# Side-chain replacements in a minibinder against a *Micromonospora* SCP-2 protein

The target is an SCP-2 sterol transfer family protein from *Micromonospora*.

Target sequence: MTATSAFFDRLTVAGQDPRFSKVCGSVRFDIRDGDHLDQWLLDIDHGRMRVTRSGAPATTVIMVSARVADAMARGEVNGLAAITRGEILVDGDLGLALRIGRLFPREPEPPEHGGRDDGRDAARNDGPDGGG

Starting binder sequence: DKVSKNGNFIIVEVDEDDTVEEVLEKVKALGVPVDEKELAKMVEEIRKAMEEARKKDPNADFEEEFVDEKNGLTVVGKYENGEIKMYVFVRIKQ

Structure prediction before any mutation:
Amino acid sequence: MTATSAFFDRLTVAGQDPRFSKVCGSVRFDIRDGDHLDQWLLDIDHGRMRVTRSGAPATTVIMVSARVADAMARGEVNGLAAITRGEILVDGDLGLALRIGRLFPREPEPPEHGGRDDGRDAARNDGPDGGG
Amino acid sequence: DKVSKNGNFIIVEVDEDDTVEEVLEKVKALGVPVDEKELAKMVEEIRKAMEEARKKDPNADFEEEFVDEKNGLTVVGKYENGEIKMYVFVRIKQ
């Protein structure tokens, strides 16, 4: 399981995020690894999160390599920084794209209040820290 | 670089110490139509939000954005690892 797929699985399991309670829209992630294209469609409806494997049109399309997507899912690359460097291309609603960044981990060492992996197996990756 | 491009957006990085007027001048230099009154308001709002966030927790990273989708204008303020970064995104359109 890649860090990217684990990230989307965590969104599916959570089912919603109250930080997005006033957000409606869709974001499609076009993740490229060589000749392979993975497409993940995130639908947000007043905070409810639904993820599907779909190439359907979306309000925002985010184009990124698999390597960068995995680094973002691990909290190693910040989404805004990646956009400014051209590692991520955004087509459509930029505001929605920036808000989606908050779903990704922001920092590898958060303030000390629960500083371990929450008991997850290494193959499932760490839990969310509130993305940037 | 203080100016870059991402698809249909021009990204202007502005200095922490720029006045609102200096930010307006940098964005106006792009040569695209910009609602100056709205941009000035957004810059003031993002700076206020950033100062309030730093007062609550000066060690926490944060990222705030104000969006005017109608005018293709977004202002972002970010505080990370002791650095303040501010950006103006302008849609140059299709």

All structures and outcomes here are computed rather than measured, and real binding may differ.

## Ile11Gln, Glu65Tyr and Val76Ala

On the binder's sheet, Ile11 rests against target Thr84, and Val76 grazes target Leu80 and Leu98. Binder Glu65 lies on target Leu98 and forms salt bridges with Arg99 and Arg102. Replacing all three likely makes a tighter binder, which becomes the incumbent, the best design so far.

In a shifted pose, Gln11 and Tyr65 hydrogen-bond to the target backbone at Thr84 and Arg99, respectively. Tyr65 also lies against target Leu98 and Arg102, and Ala76 against Leu80. Backbone bonds and a broad aromatic face may outweigh the lost salt bridges, although no replacement is tested alone.

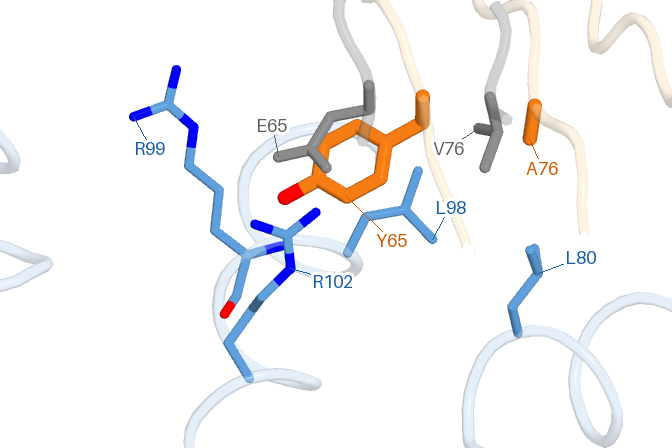
Glu65Tyr and Val76Ala beside target Leu80, Leu98, Arg99 and Arg102, with old side chains gray, new ones orange and target residues blue. Only one of the repeated predictions is pictured each time, with dashes for its possible hydrogen bonds; a bond that most other predictions lack is treated as absent in the text.

## Asn8Ala, Asp61Gln and Tyr65Leu

Binder loop residue Asn8 bonds to the backbone of target Gly92, Asp61 sits near the like-charged target Glu107, and Tyr65 spans the target's Leu98 helix. The predicted effect is strongly unfavorable. Ala8 and Leu65 lose their backbone bonds, and Leu65 retains only target Leu98. Removing a repulsion at position 61 apparently cannot compensate.

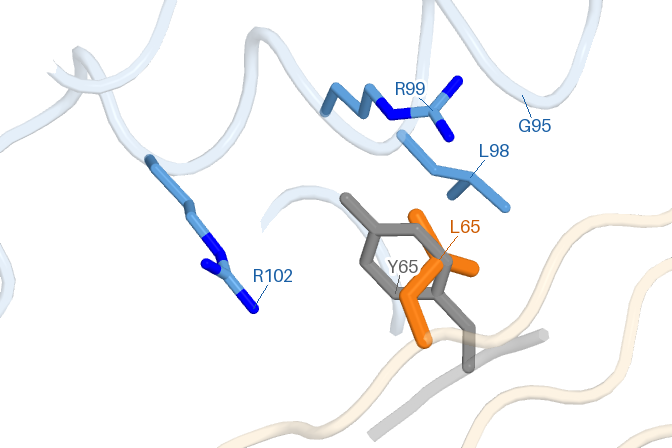
Tyr65Leu beside target Gly95, Leu98, Arg99 and Arg102.

## Phe9Leu, Glu63Ile and Thr74Val

Binder strand residues Phe9 and Thr74 touch target Leu94, while Glu63 bonds to target Asn78 and covers Leu80. The computed verdict is destabilizing. All three new side chains find nonpolar contacts, but the pose shifts, and the bonds to target Asn78 and Arg99 disappear. The added hydrophobic contact probably does not repay these losses.

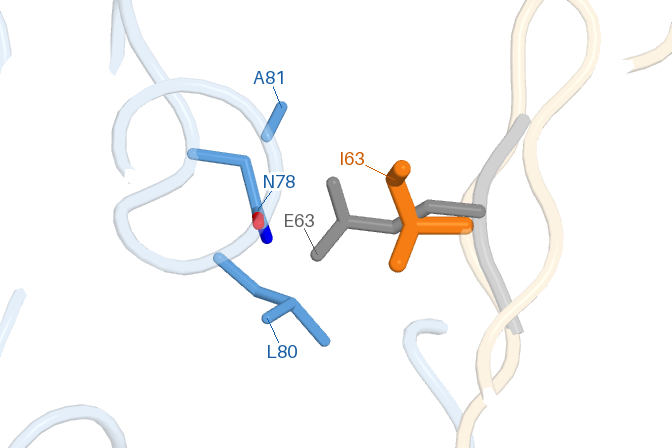
Glu63Ile near target Asn78, Leu80 and Ala81, with the old binder superimposed on the new pose.

## Tyr65Met and Phe89Leu

Binder Tyr65 lies over target Leu98 and Arg102, and Phe89, on the last strand, meets target Ile83 and Leu94. These replacements likely make a much looser binder than the incumbent. No reliable pose emerges, so the cost of removing two flat aromatic surfaces can only be conjectured.

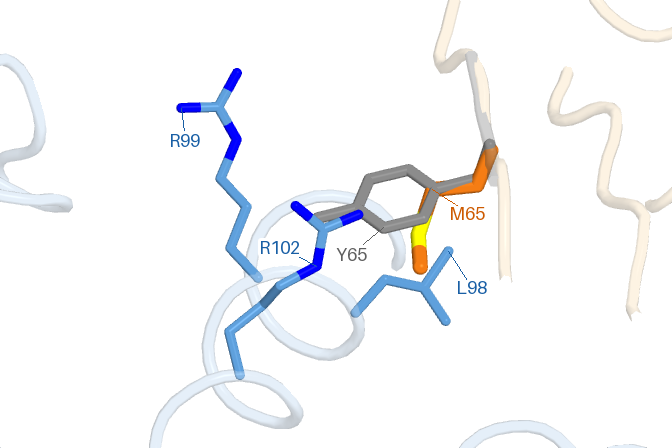
Tyr65Met, placed in the incumbent's pose, near target Leu98, Arg99 and Arg102.

## Gln11Asn and Thr74Phe

Binder Gln11 bonds to the backbone of target Thr84, and Thr74 contacts target Leu94. The pair is predicted to be highly unfavorable. Asn11, one methylene shorter, scarcely reaches its partner. Phe74 adds contact with target Gly95, but its bulk may drive the accompanying shift, in which binder Tyr65 loses its backbone bond.

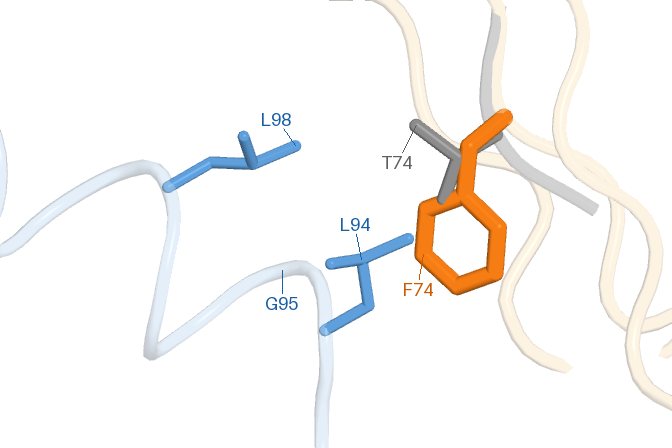
Thr74Phe beside target Leu94, Gly95 and Leu98.

## Asn8Glu, Asp61Asn and Glu63Arg

Binder Asn8 and Glu63 bond to target Gly92 and Asn78, respectively, while Asp61 neighbors target Glu107. The variant is modelled as severely destabilizing and has no dependable pose. Plausibly, Glu8 cannot donate the bond that asparagine did, and Arg63 brings positive charge toward the target's arginines.

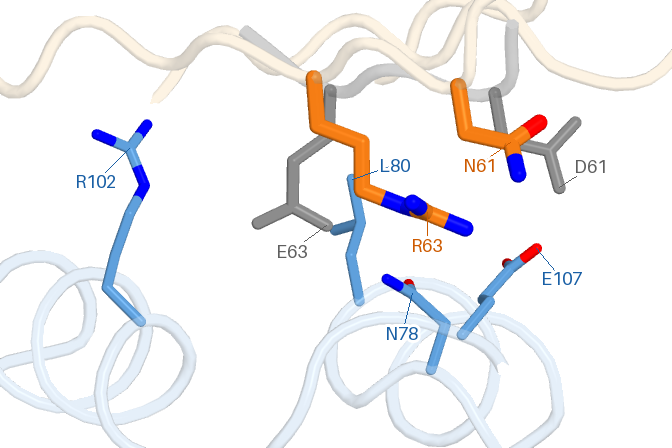
Glu63Arg and Asp61Asn, placed in the incumbent's pose, near target Asn78, Leu80, Arg102 and Glu107.

## Asn8Tyr, Thr74Tyr and Glu80Met

Binder Asn8 bonds to target Gly92, Thr74 touches target Leu94, and Glu80, on the same strand as Thr74, lies near target Glu107. A looser binder is expected. Tyr8 settles against target Met63, Val90 and Asp91, Tyr74 reaches Gly95, and binder Met80 finds no lasting partner. The rings may displace the binder, since backbone bonds to target Val90, Gly92 and Arg99 are lost.

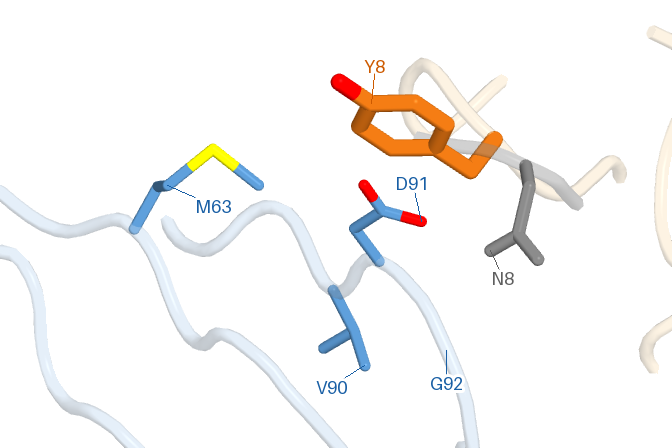
Asn8Tyr beside target Met63, Val90, Asp91 and Gly92.

## Glu63Met, Tyr65Glu and Val67Ser

Along one binder strand, Glu63 meets target Asn78 and Leu80, Tyr65 covers target Leu98 and Arg102, and Val67 sits on target Gly95. The prediction is unfavorable. As the pose shifts, Met63 reaches target Leu98 and Glu65 regains its salt bridge with Arg102, but Ser67 nearly loses contact. Charge pairing seems a poor exchange for the lost hydrogen bonds and packing.

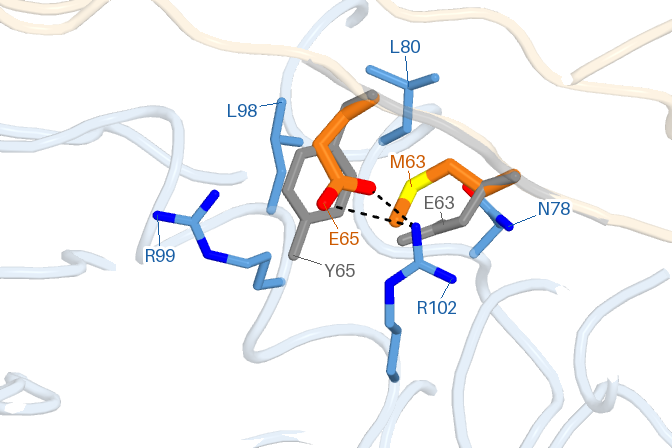
Tyr65Glu and Glu63Met near target Asn78, Leu80, Leu98, Arg99 and Arg102, with the old binder superimposed.

## Phe9Trp and Thr74Val

Binder Phe9 and Thr74 both lie against target Leu94. The computed verdict is stabilizing, and this variant becomes the incumbent. Both new residues keep that contact, and Trp9 adds a bond to the backbone of target Gly92, presumably through its indole NH. Valine is threonine's size but nonpolar, which should suit a leucine neighbor. It also appears in an earlier losing variant, however, and its own contribution is unresolved.

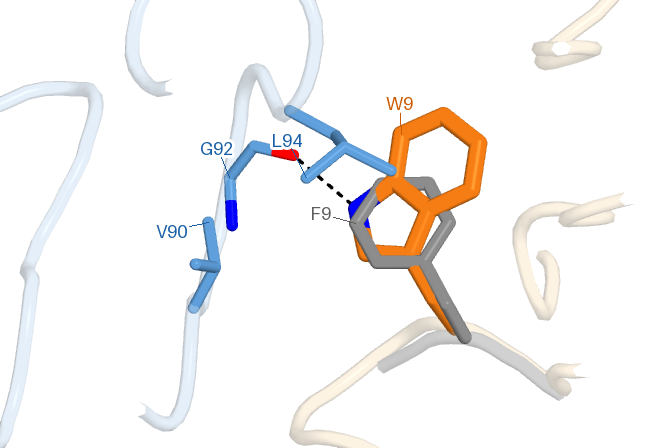
Phe9Trp beside target Val90, Gly92 and Leu94.

## Glu63Gly and Val67Leu

Binder Glu63 engages target Asn78 and Leu80, and Val67 covers target Gly95. The replacements likely loosen binding considerably. Gly63 all but abandons both partners, while Leu67 extends to target Arg99. In the altered pose, binder Tyr65 leaves target Arg102, and binder Lys78 approaches the like-charged target Arg85. Glycine may both leave a gap and weaken the strand.

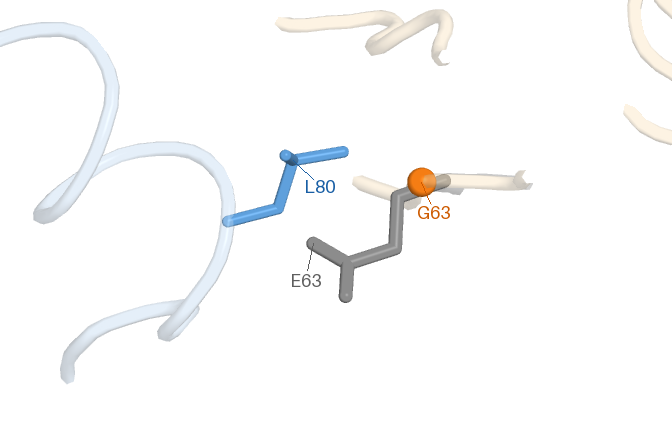
Glu63Gly near target Leu80, with the old binder superimposed.

## Asn6Trp, Glu63Asn and Val67Ser

Asn6, on the binder's first strand, bonds to the target backbone at Ile83, Ile88 and Val90. Binder Glu63 bonds to target Asn78, and Val67 touches target Gly95. The predicted effect is markedly unfavorable. The pose moves, and Trp6 contacts target Ile83, Val90 and Leu94 without those bonds. Asn63 keeps only target Leu80, and Ser67 just brushes Gly95. A large ring probably cannot substitute for a small amide that both donates and accepts hydrogen bonds.

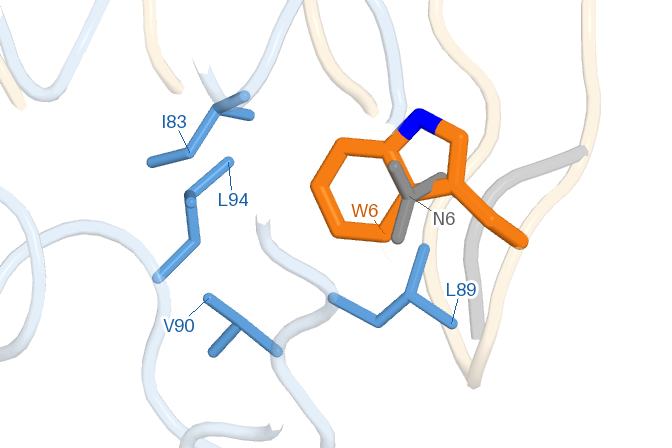
Asn6Trp near target Ile83, Leu89, Val90 and Leu94, with the old binder superimposed.

## Asn6Met, Asn8Tyr and Gln11Tyr

All three original binder residues bond to the target backbone between Ile83 and Gly92. Their replacement is modelled as strongly destabilizing. No trustworthy pose remains to inspect, but losing these amides together may remove what aligns the binder.

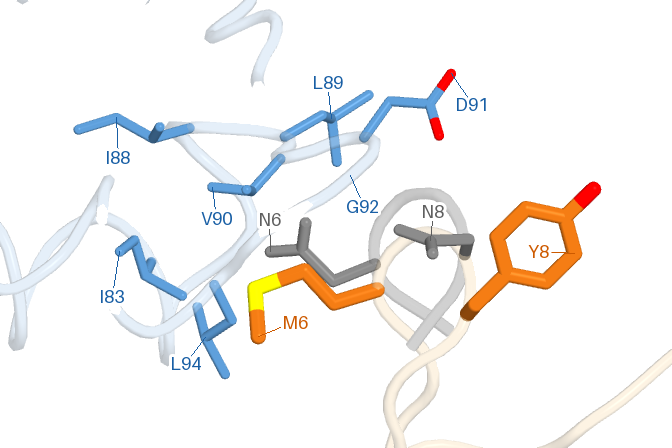
Asn6Met and Asn8Tyr near target Ile83, Ile88, Leu89, Val90, Asp91, Gly92 and Leu94.

## Gly7Lys, Gln11Tyr and Glu63Leu

Binder Gly7, in a loop, skims target Val90 and Asp91, while Gln11 and Glu63 bond to target Thr84 and Asn78, respectively. The variant is likely a far looser binder, and its placement is uncertain. Lost hydrogen bonds or a strained loop could be responsible.

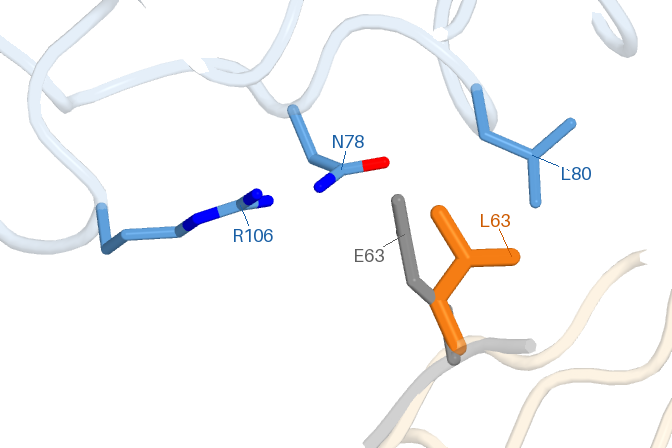
Glu63Leu, placed in the incumbent's pose, near target Asn78, Leu80 and Arg106.

## Asn8Gly and Gln11Ile

Binder Asn8 engages target Asp91 and Gly92, and Gln11 bonds to target Thr84. The prediction is unfavorable. Gly8 only grazes target Val90, while the restored Ile11 rests on target Ile83 and Thr84 without a hydrogen bond. This again suggests that packing alone is insufficient along this edge.

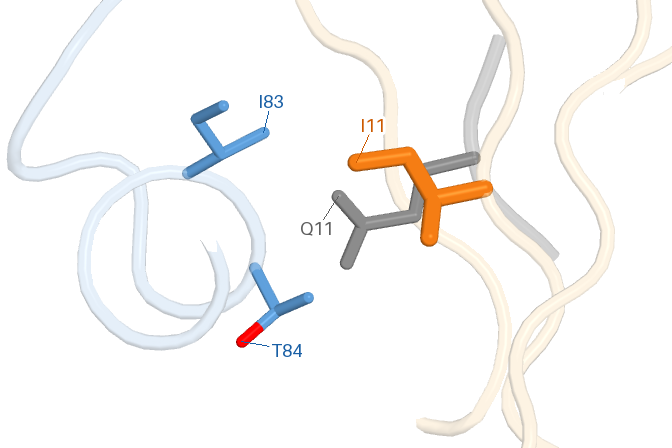
Gln11Ile beside target Ile83 and Thr84.

## Tyr65Trp and Phe89Thr

In the incumbent, binder Tyr65 still covers target Leu98 and Arg102, though without its earlier backbone bond, and Phe89 meets target Ile83 and Leu94. The computed verdict is severely destabilizing, with no credible pose. Tryptophan may fit poorly, or threonine may leave a hydrophobic patch uncovered.

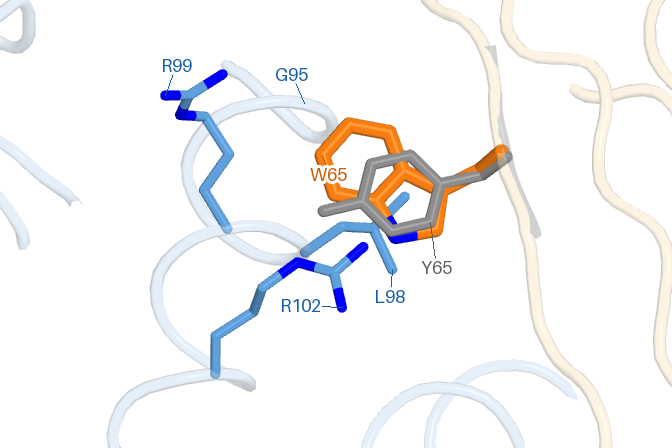
Tyr65Trp, placed in the incumbent's pose, near target Gly95, Leu98, Arg99 and Arg102.

## Val32Ile, Phe62Ala and Tyr87Phe

Binder loop residue Val32 and strand residue Phe62 have no persistent target contact, whereas Tyr87 rests on target Thr84. These replacements likely tighten binding, and the variant becomes the incumbent. The pose shifts, Phe87 keeps the same partner, and Ile32 and Ala62 remain out of contact. The contacts do not explain the gain.

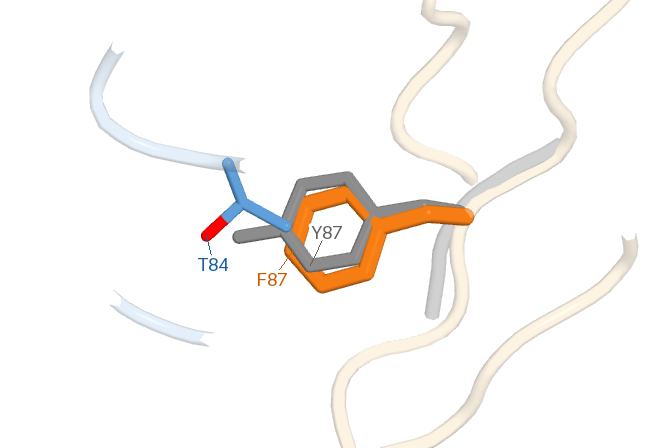
Tyr87Phe beside target Thr84, with the old binder superimposed.

## Glu21Asp and Glu52Lys

Both glutamates lie on binder helices without steady target contact. No appreciable effect is predicted, and the incumbent stays. Neither new residue engages the target, which probably explains why even a charge reversal is tolerated.

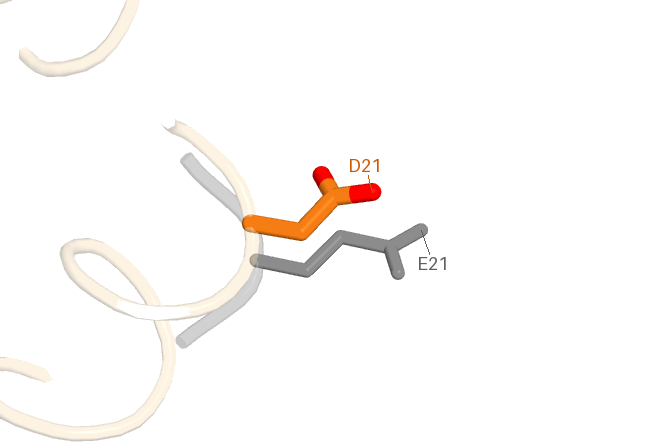
Glu21Asp, with no target residue near enough to be drawn.

## The final design and the target's preferences

The best design carries Phe9Trp, Ile11Gln, Val32Ile, Phe62Ala, Glu65Tyr, Thr74Val, Val76Ala and Tyr87Phe. It is predicted to bind far better than the starting design, through a confidently modelled interface.

Final binder sequence: DKVSKNGNWIQVEVDEDDTVEEVLEKVKALGIPVDEKELAKMVEEIRKAMEEARKKDPNADAEEYFVDEKNGLVVAGKYENGEIKMFVFVRIKQ

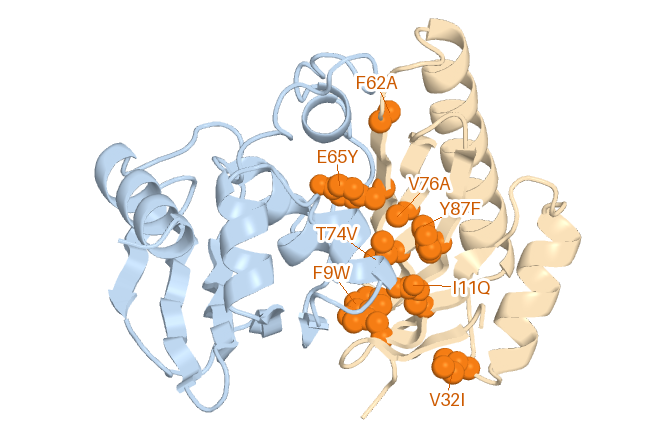
The final complex, with the target pale blue, the binder pale orange and side chains that differ from the start as orange spheres.

Because replacements come in groups, preferences at single positions are inferences. The predictions favor side chains that hydrogen-bond to the target backbone from Ile83 to Gly92: asparagine at binder positions 6 and 8, tryptophan at 9 and glutamine at 11. They also favor glutamate at 63, which bonds to target Asn78 while covering Leu80.

Elsewhere, the preference is for well-sized packing groups. Binder Tyr65 covers target Leu98 and Arg102, Phe87 meets Thr84, and Phe89 meets Ile83 and Leu94. The compact binder residues Val67, Val74 and Ala76 fit against target Gly95, Leu94 and Leu80, respectively.

The predictions argue against trading the amides or Glu63 for hydrophobic bulk, placing a ring at 74, shrinking Phe89, or exchanging Tyr65 for a salt bridge. Relieving like-charge contacts near target Glu107 does not rescue variants that give up hydrogen bonds.